A minibinder against bacterial ribosomal protein uS9

Our starting design was a helical minibinder of 86 residues, modelled with its first and fourth helices lying across the strands of its target, uS9, a protein of the bacterial small ribosomal subunit.

The target sequence: MADTTRGEYYYGMGRRKTAVARVRLFPSGDGSITINGKTAQNYFGQRDTHLAAVAAPLRALDLNNTSYTLTVRVVGGGASGQAGAIRHGLARALVRLNPDFKLALRKAGYLTRDPRMKERKKPGLKRARKAPQYTKR

The starting binder: SEEENRRTIQQLADAVLRLNRAYDALDAAARGEATEEQLEEASPETVARLERRILELAEQAKEEDARIFREMLRDFQRYYRERRAD

Modelled complex:
Amino acid sequence: MADTTRGEYYYGMGRRKTAVARVRLFPSGDGSITINGKTAQNYFGQRDTHLAAVAAPLRALDLNNTSYTLTVRVVGGGASGQAGAIRHGLARALVRLNPDFKLALRKAGYLTRDPRMKERKKPGLKRARKAPQYTKR
Amino acid sequence: SEEENRRTIQQLADAVLRLNRAYDALDAAARGEATEEQLEEASPETVARLERRILELAEQAKEEDARIFREMLRDFQRYYRERRAD
């Protein structure tokens, strides 16, 4: 396999607030993380909190020393939201790679199903929630 | 304006996430694993409408942002086709 990102990969979409990230996880890679064409360090500057957040699912699974390559497209939100979206997408890609990771990632809080996306459509929430803020005036 | 672009980006993000759900639902249906909710959300017409909306919104966004969303759309289409080929 060359150093290209054309090999088999596992895909995950993540979201945090208004940020959305598409993560591709290549198991036979070189350990690099590329975000919108930049290294993760260049993309987030030297902000250790965001860099740590992006890689947190790998640490939770004790996979820090693996050769996994990540390529990410992310838009929307701010840097904190984008880092969270990437983390979420990576967690979902890892579950596709190995379903046995699902329990650990859920326990760590990185594999939240986004019930707000589905709950946003719940009929009982629409007007009932607005009633307290409703204040006709 | 920057405020208008931010609003367009939010609409694009929402549309992309809905498209991702529609693709995931179609993929799950093809594997016999779709939930009833996924079957209701997964139709080729919904995918086509969302793809068209993303392209329309991208025309309203600044070029740098628009290029990223167009690449996301191509990536979804490529990923889904490649998995179907298997």
């Amino acid at each position: 396999m060359a150093d290209t990102t054309r090999g088999e990969y596992y895909y995950g979409m993540g979201r945090r607030k208004t940020a959305v990230a598409r993560v591709r996880l290549f198991p036979s890679g070189d350990g690099s993380i590329t975000i919108n064409g930049k290294t993760a360090q260049n993309y987030f500057g030297q902000r250790d909190t965001h860099l740590a957040a992006v890689a947190a699912p790998l640490r939770a699974l004790d996979l820090n020393n693996t050769s996994y390559t990540l390529t990410v497209r992310v838009v929307g939100g701010g840097a904190s939201g984008q880092a969270g979206a990437i983390r979420h997408g990576l967690a979902r890609a890892l579950v596709r790679l190995n379903p046995d990771f699902k329990l650990a990632l859920r326990k760590a809080g990185y594999l939240t199903r986004d019930p707000r996306m589905k709950e946003r459509k719940k009929p009982g929430l629409k007007r009932a929630r607005k009633a307290p803020q409703y204040t006709k005036r | 304006s920057e405020e208008e672009n931010r609003r367009t980006i939010q609409q694009l993000a929402d549309a992309v996430l809905r498209l991702n759900r529609a693709y995931d639902a179609l993929d799950a249906a093809a594997r016999g694993e779709a939930t009833e909710e996924q079957l209701e959300e997964a139709s080729p017409e919904t995918v086509a409408r969302l793809e068209r909306r993303i392209l329309e919104l991208a025309e309203q966004a600044k070029e740098e942002d628009a290029r990223i969303f167009r690449e996301m759309l191509r990536d979804f289409q490529r990923y889904y086709r490649e998995r179907r080929a298997d």

Along binder helix 1, A13 and L17 rested on the target's V20, N20 touched its Y11 and M13, and D14 and D24 formed salt bridges with its R15 and R96, respectively. Along helix 4, I68, F69 and M72 gathered around the target's V75. Further on, the binder's E71, D75 and R78 faced an arginine patch made of target R22, R24 and R73, while its F76 lay against target Y11 and M13, and its Y79 against target Y9 and Y11.

All structures and binding changes here came from computation, and none was checked by experiment. Each trial was compared with the parent, meaning the best design up to that point, and every substitution was in the binder.

Trial 1. N20F+F76I was predicted to weaken binding. In the parent, N20 hydrogen-bonded to target Y11 and touched M13, and F76 leaned on the same pair. The variant could not be placed reliably on the target. Losing a polar amide or an aromatic ring might each have mattered, but the two effects could not be separated.

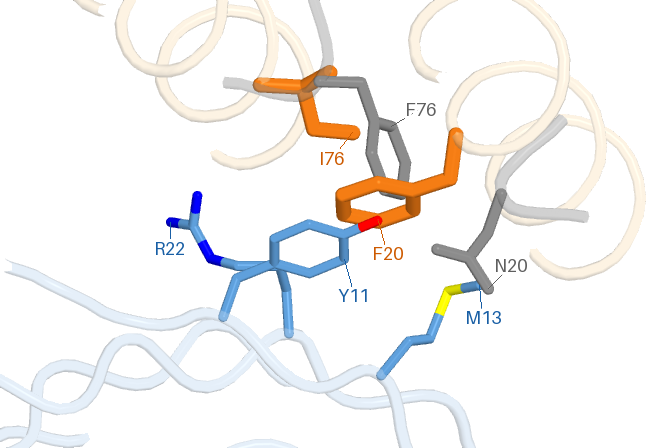
N20F+F76I beside target Y11, M13 and R22, with old side chains in gray, new ones in orange and target residues in blue. Dashes in these pictures mark polar contacts in a single prediction; the text follows the consensus of the predictions, so the two can differ.

Trial 2. E82A left computed binding about the same. Neither the glutamate nor the alanine made a lasting contact with the target from this spot late in helix 4, which probably explained the indifference. The starting design remained the parent.

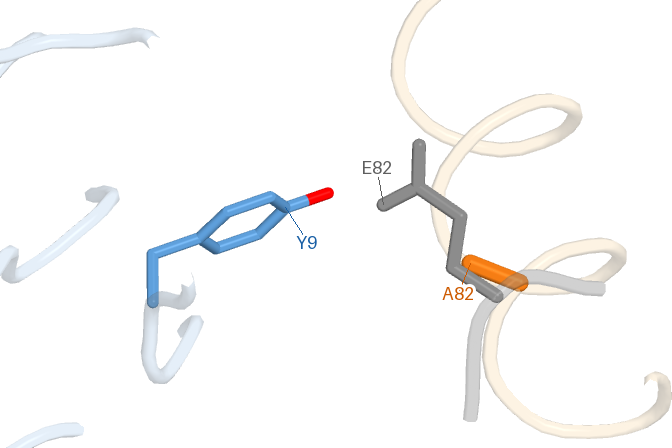
E82A, shown with target Y9.

Trial 3. With E71K, computed binding went down. E71 had formed a salt bridge from helix 4 to target R73, and the lysine variant had no dependable bound arrangement. A likely reason was that reversing the charge turned an attraction to that arginine into a repulsion.

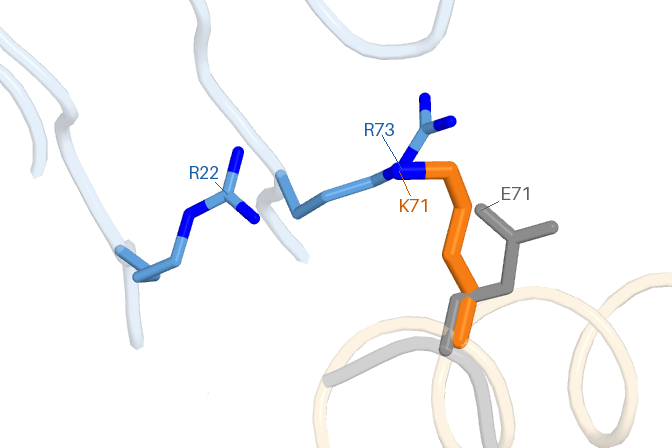
E71K overlaid on the parent's pose, with target R22 and R73.

Trial 4. Y79D was predicted to strengthen binding. The tyrosine had rested against target Y9 and Y11. The aspartate still touched Y9, now with a hydrogen bond, and added salt bridges to target R22 and R24. Nearby, binder D75 traded its bridge to target R22 for one to R73, and binder N20 lost its hydrogen bond to target Y11. A small acid apparently suited this positively charged surface better than an aromatic ring did. This variant became the parent.

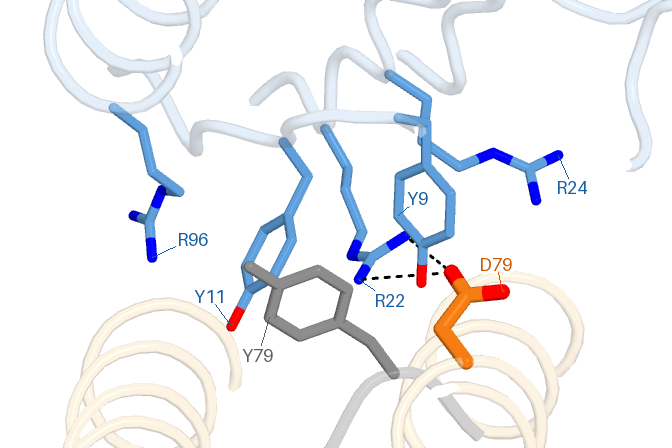
Y79D among target Y9, Y11, R22 and R24.

Trial 5. V16I made no clear difference in silico. On helix 1, the valine had only grazed target M13, whereas the isoleucine settled against target V20. That extra hydrophobic contact brought no evident advantage, and the substitution was not kept.

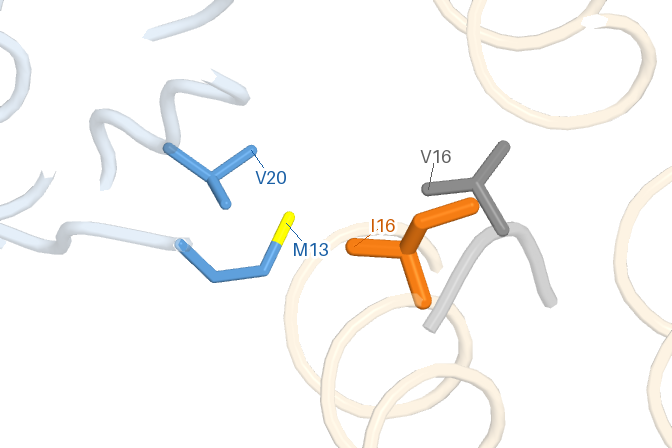
V16I with target M13 and V20.

Trial 6. M72L sent computed binding sharply down. In the parent, M72 reached from helix 4 to target V20 and R73, but with leucine no convincing complex emerged. Since both residues are hydrophobic and similar in size, the result suggested that shape mattered, with slender, flexible methionine fitting where a branched side chain could not.

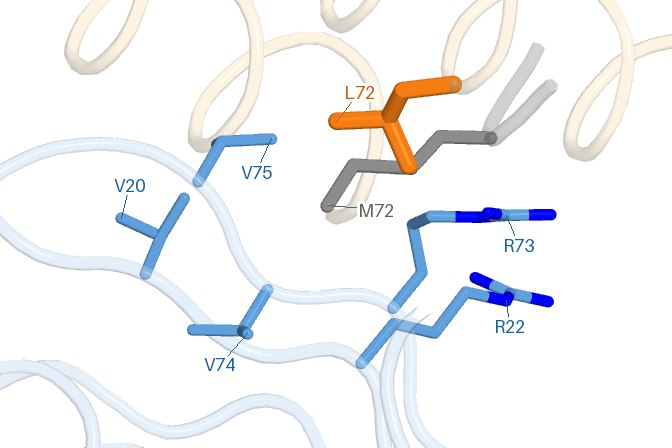
M72L amid target V20, R73, V74 and V75.

Trial 7. For M72G, the predicted effect was strongly negative. Glycine removed the side chain that had lain on target V20 and R73, and the binder's placement became uncertain. Glycine can also loosen a helix, though the leucine result pointed to the loss of methionine's fit as a shared cause.

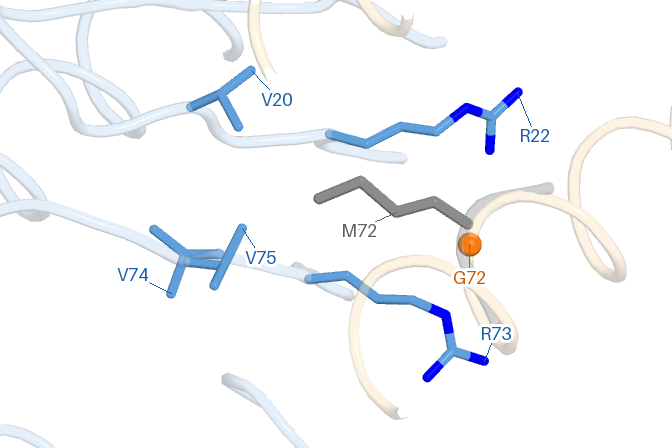
M72G superimposed on the parent's pose, with target V20, R73, V74 and V75.

Trial 8. D75P underperformed by a wide margin in silico. D75 had lain against target R73 and formed a salt bridge with it, and the variant found no well-defined position. Proline both removes the charge and interrupts a helix's backbone hydrogen bonding, so either could have been responsible.

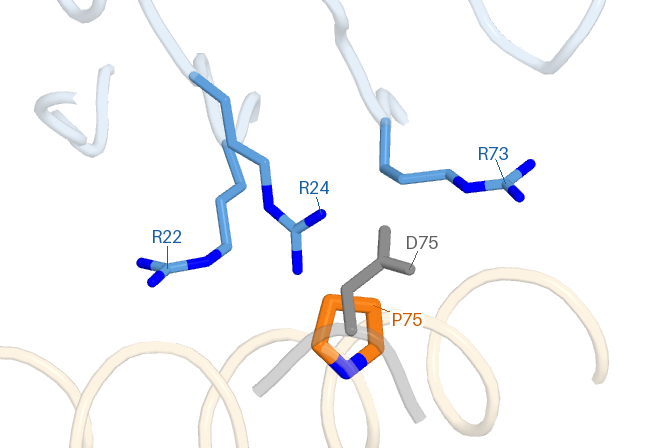
D75P facing target R22, R24 and R73.

Trial 9. The predicted effect of F69A+E71L was roughly neutral. Alanine gave up the contacts of F69 with target V20 and V75, while leucine stayed against target R73 without the salt bridge. Binder M72 picked up target V75, and binder R78 no longer sat close to target R24. Those adjustments may have offset the losses, or the lost contacts may have contributed little. Neither substitution was carried forward.

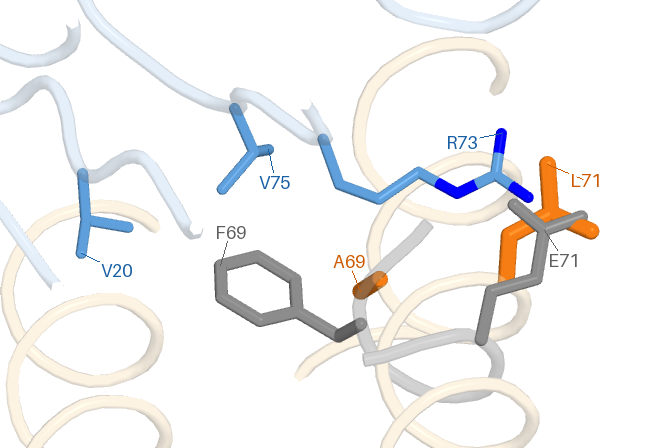
F69A+E71L with target V20, R73 and V75.

Trial 10. F76M+D86Q outperformed the parent in silico. F76 had touched target M13 and R22, and methionine retained only R22. Around it, binder N20 gained a hydrogen bond to target R22, M72 reached target A21, and D79 met target Y11. Residue 86, at the binder's tail, had no persistent contact in either form. A flexible residue at 76 may have let its neighbours settle, although neither substitution was tested alone. Both passed into the new parent.

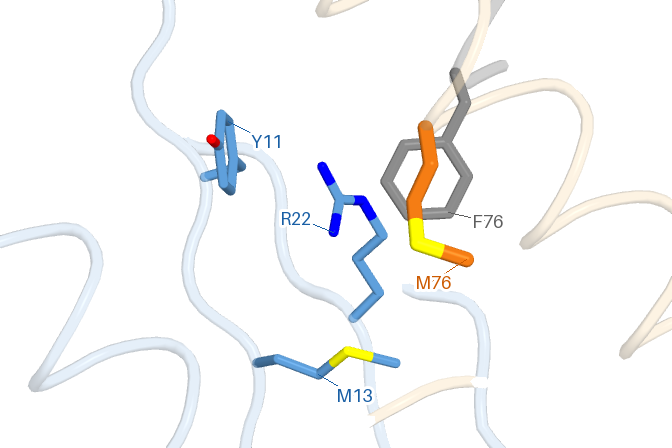
F76M beside target Y11, M13 and R22.

Trial 11. Computed binding went down with D24E+Q38P. The longer glutamate preserved the salt bridge to target R96 but not the hydrogen bond to target Y11. Among other changes, binder D14 lost its bridge to target R15. Residue 38 made no stable target contact before or after, yet a proline could have disturbed helix 2, so the cause remained ambiguous.

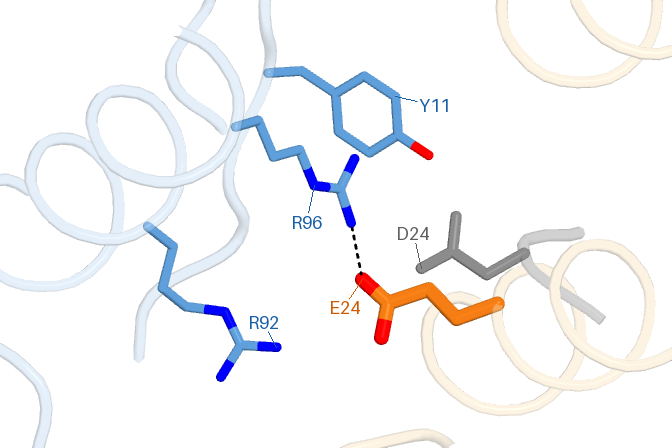
D24E with target Y11, R92 and R96.

Trial 12. D79M was predicted to weaken binding greatly. The aspartate had hydrogen-bonded to target Y9 and bridged to target R22 and R24, and with methionine there was no trustworthy model of the complex. As with the earlier comparison to tyrosine, this implied that the site rewarded negative charge more than hydrophobic bulk.

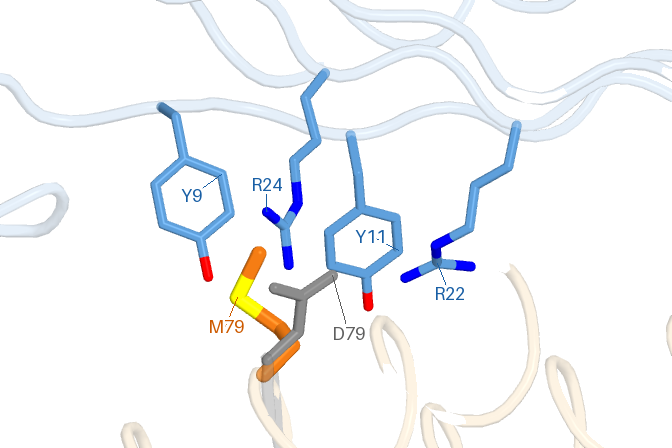
D79M laid over the parent's pose, with target Y9, Y11, R22 and R24.

Trial 13. D24M had a negative predicted effect. Methionine still lay against target R96, but it could offer neither the salt bridge nor the aspartate's hydrogen bond to target Y11. Binder M72 also lost touch with target A21. Both replacements at 24 had now dropped the Y11 bond, hinting that the short acid was useful because it served Y11 and R96 at once.

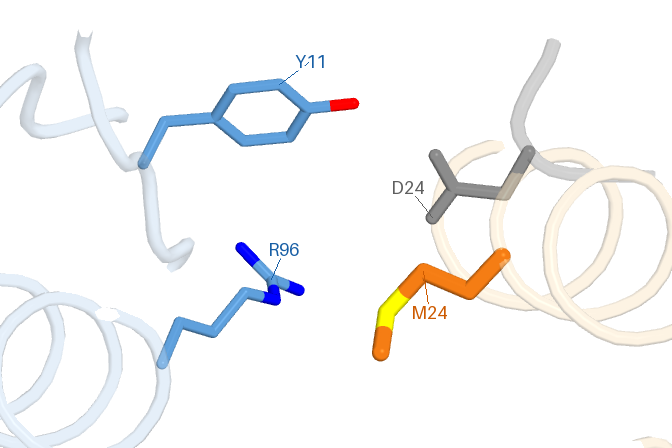
D24M next to target Y11 and R96.

Trial 14. With N20T, computed binding went down steeply. Threonine held on to target M13 but lost the hydrogen bond to target R22, and the binder shifted. Its M72 moved from target V20 and A21 to R22, and its D79 left target Y11. The shorter, branched side chain seemingly could not reproduce a polar link that helped align both helices.

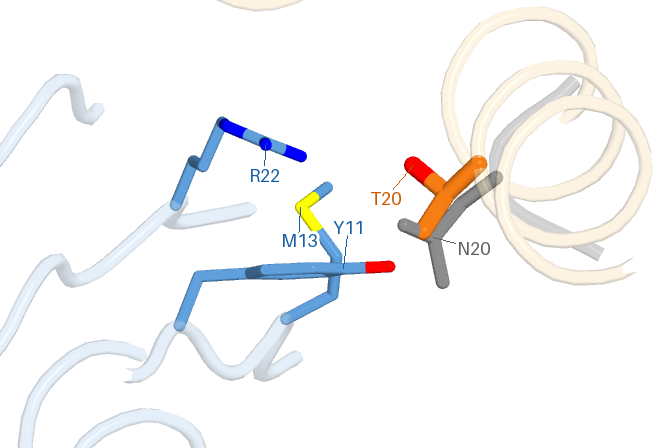
N20T with target Y11, M13 and R22.

Trial 15. F69E underperformed in silico. The phenylalanine had covered target V20 and V75, whereas the glutamate paired with target R96 in a different binding arrangement. Alanine had been tolerated here alongside E71L, so the trouble was more plausibly a charge placed against those valines than the missing ring itself.

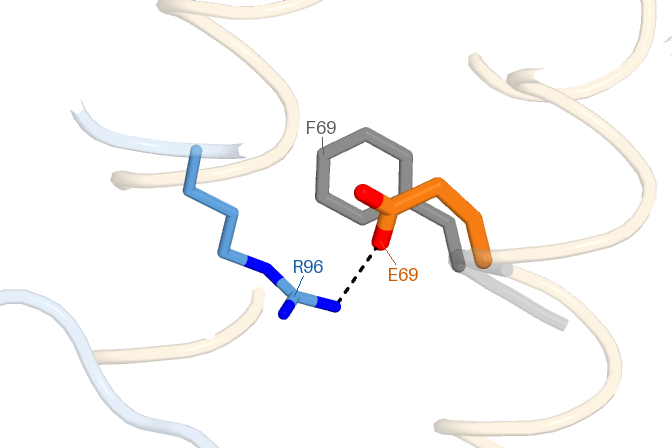
F69E and target R96, with the parent overlaid on the variant's pose.

Trial 16. R78E sent computed binding sharply up. On helix 4, R78 had sat close to target R24, positive charge against positive charge, and the glutamate formed a salt bridge with that same residue. Binder R83 lost a hydrogen bond to target Y11, but replacing repulsion with attraction appeared to outweigh this easily. The variant took over as the parent.

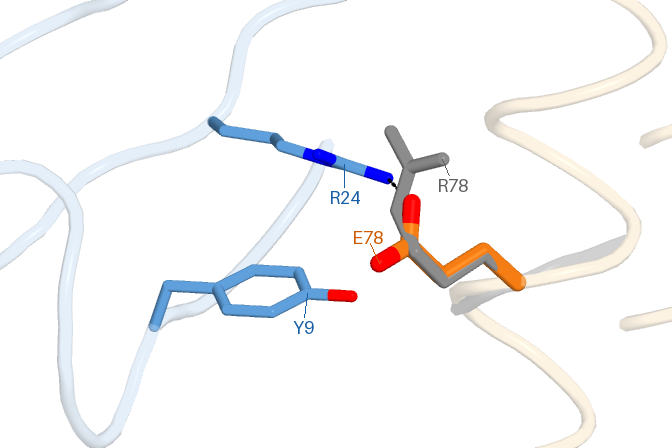
R78E with target Y9 and R24, the parent superimposed on the variant's pose.

Trial 17. I68M had a strongly negative predicted effect. Both side chains touched target V75, so the local contact did not explain the drop. Elsewhere, binder A13 and L17 came off target V20 and binder D65 off target V75, while the later part of helix 4 gained contacts with target Y9, M13 and R22. Isoleucine may have seated the helices better over the target's valines.

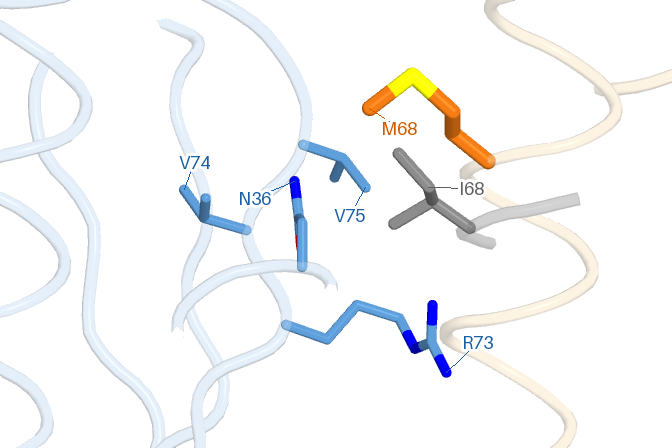
I68M near target N36, R73, V74 and V75.

Trial 18. N20T+D79L was predicted to weaken binding severely. In the parent, N20 and D79 both engaged target R22, and D79 also held target R24 and Y9. The variant could not be positioned with any certainty. N20T alone had already been costly, as had a hydrophobic residue at 79, so both probably contributed.

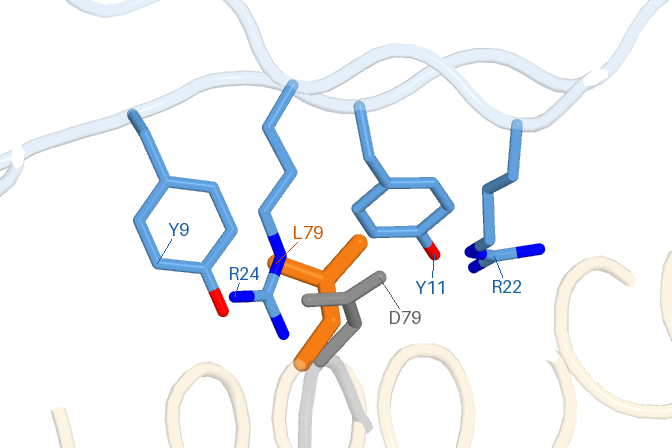
D79L mapped onto the parent's pose, with target Y9, Y11, R22 and R24.

The best design overall was the variant from trial 16, which carried F76M+R78E+D79 in helix 4, the last from Y79D, together with D86Q at the tail. It far outperformed the starting design in silico, and its interface was modelled with confidence.

Its sequence: SEEENRRTIQQLADAVLRLNRAYDALDAAARGEATEEQLEEASPETVARLERRILELAEQAKEEDARIFREMLRDMQEDYRERRAQ

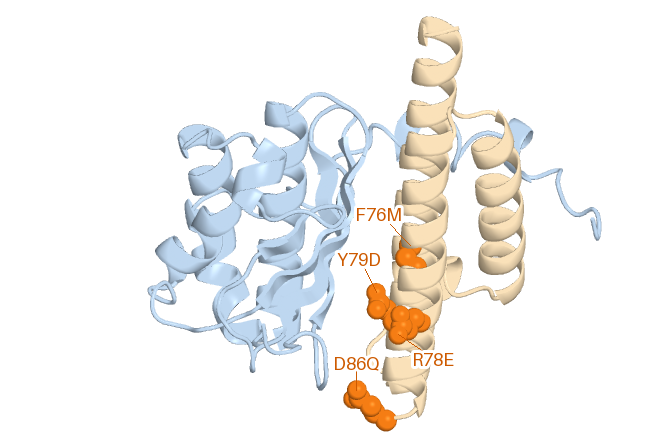
The final complex, with the target in pale blue, the binder in pale orange and the side chains that differ from the start as orange spheres.

So what did this target want from a binder? The predictions favored an acidic face on helix 4 opposite target R22, R24 and R73, with aspartate at binder positions 75 and 79 and glutamate at 78. Beside it they favored hydrophobic side chains of particular shapes: methionine at 72 over target V20, A21, R73 and V74, and isoleucine at 68 against target V75. Methionine at 76 also fared well, though only tested together with D86Q. On helix 1, they preferred asparagine at 20, reaching target R22, and aspartate at 24, linking target Y11 and R96.

The predictions left some freedom at binder positions 16 and 82, and at 69 and 71 when these became alanine and leucine together. They argued against positive charge at 71 or 78, hydrophobic replacements for the acids at 24 and 79, an acid at 69 and proline at 75. Even mild-looking exchanges at 20, 68 and 72 carried large computed costs, so at those positions the predictions favored keeping the side chain's shape as well as its chemistry.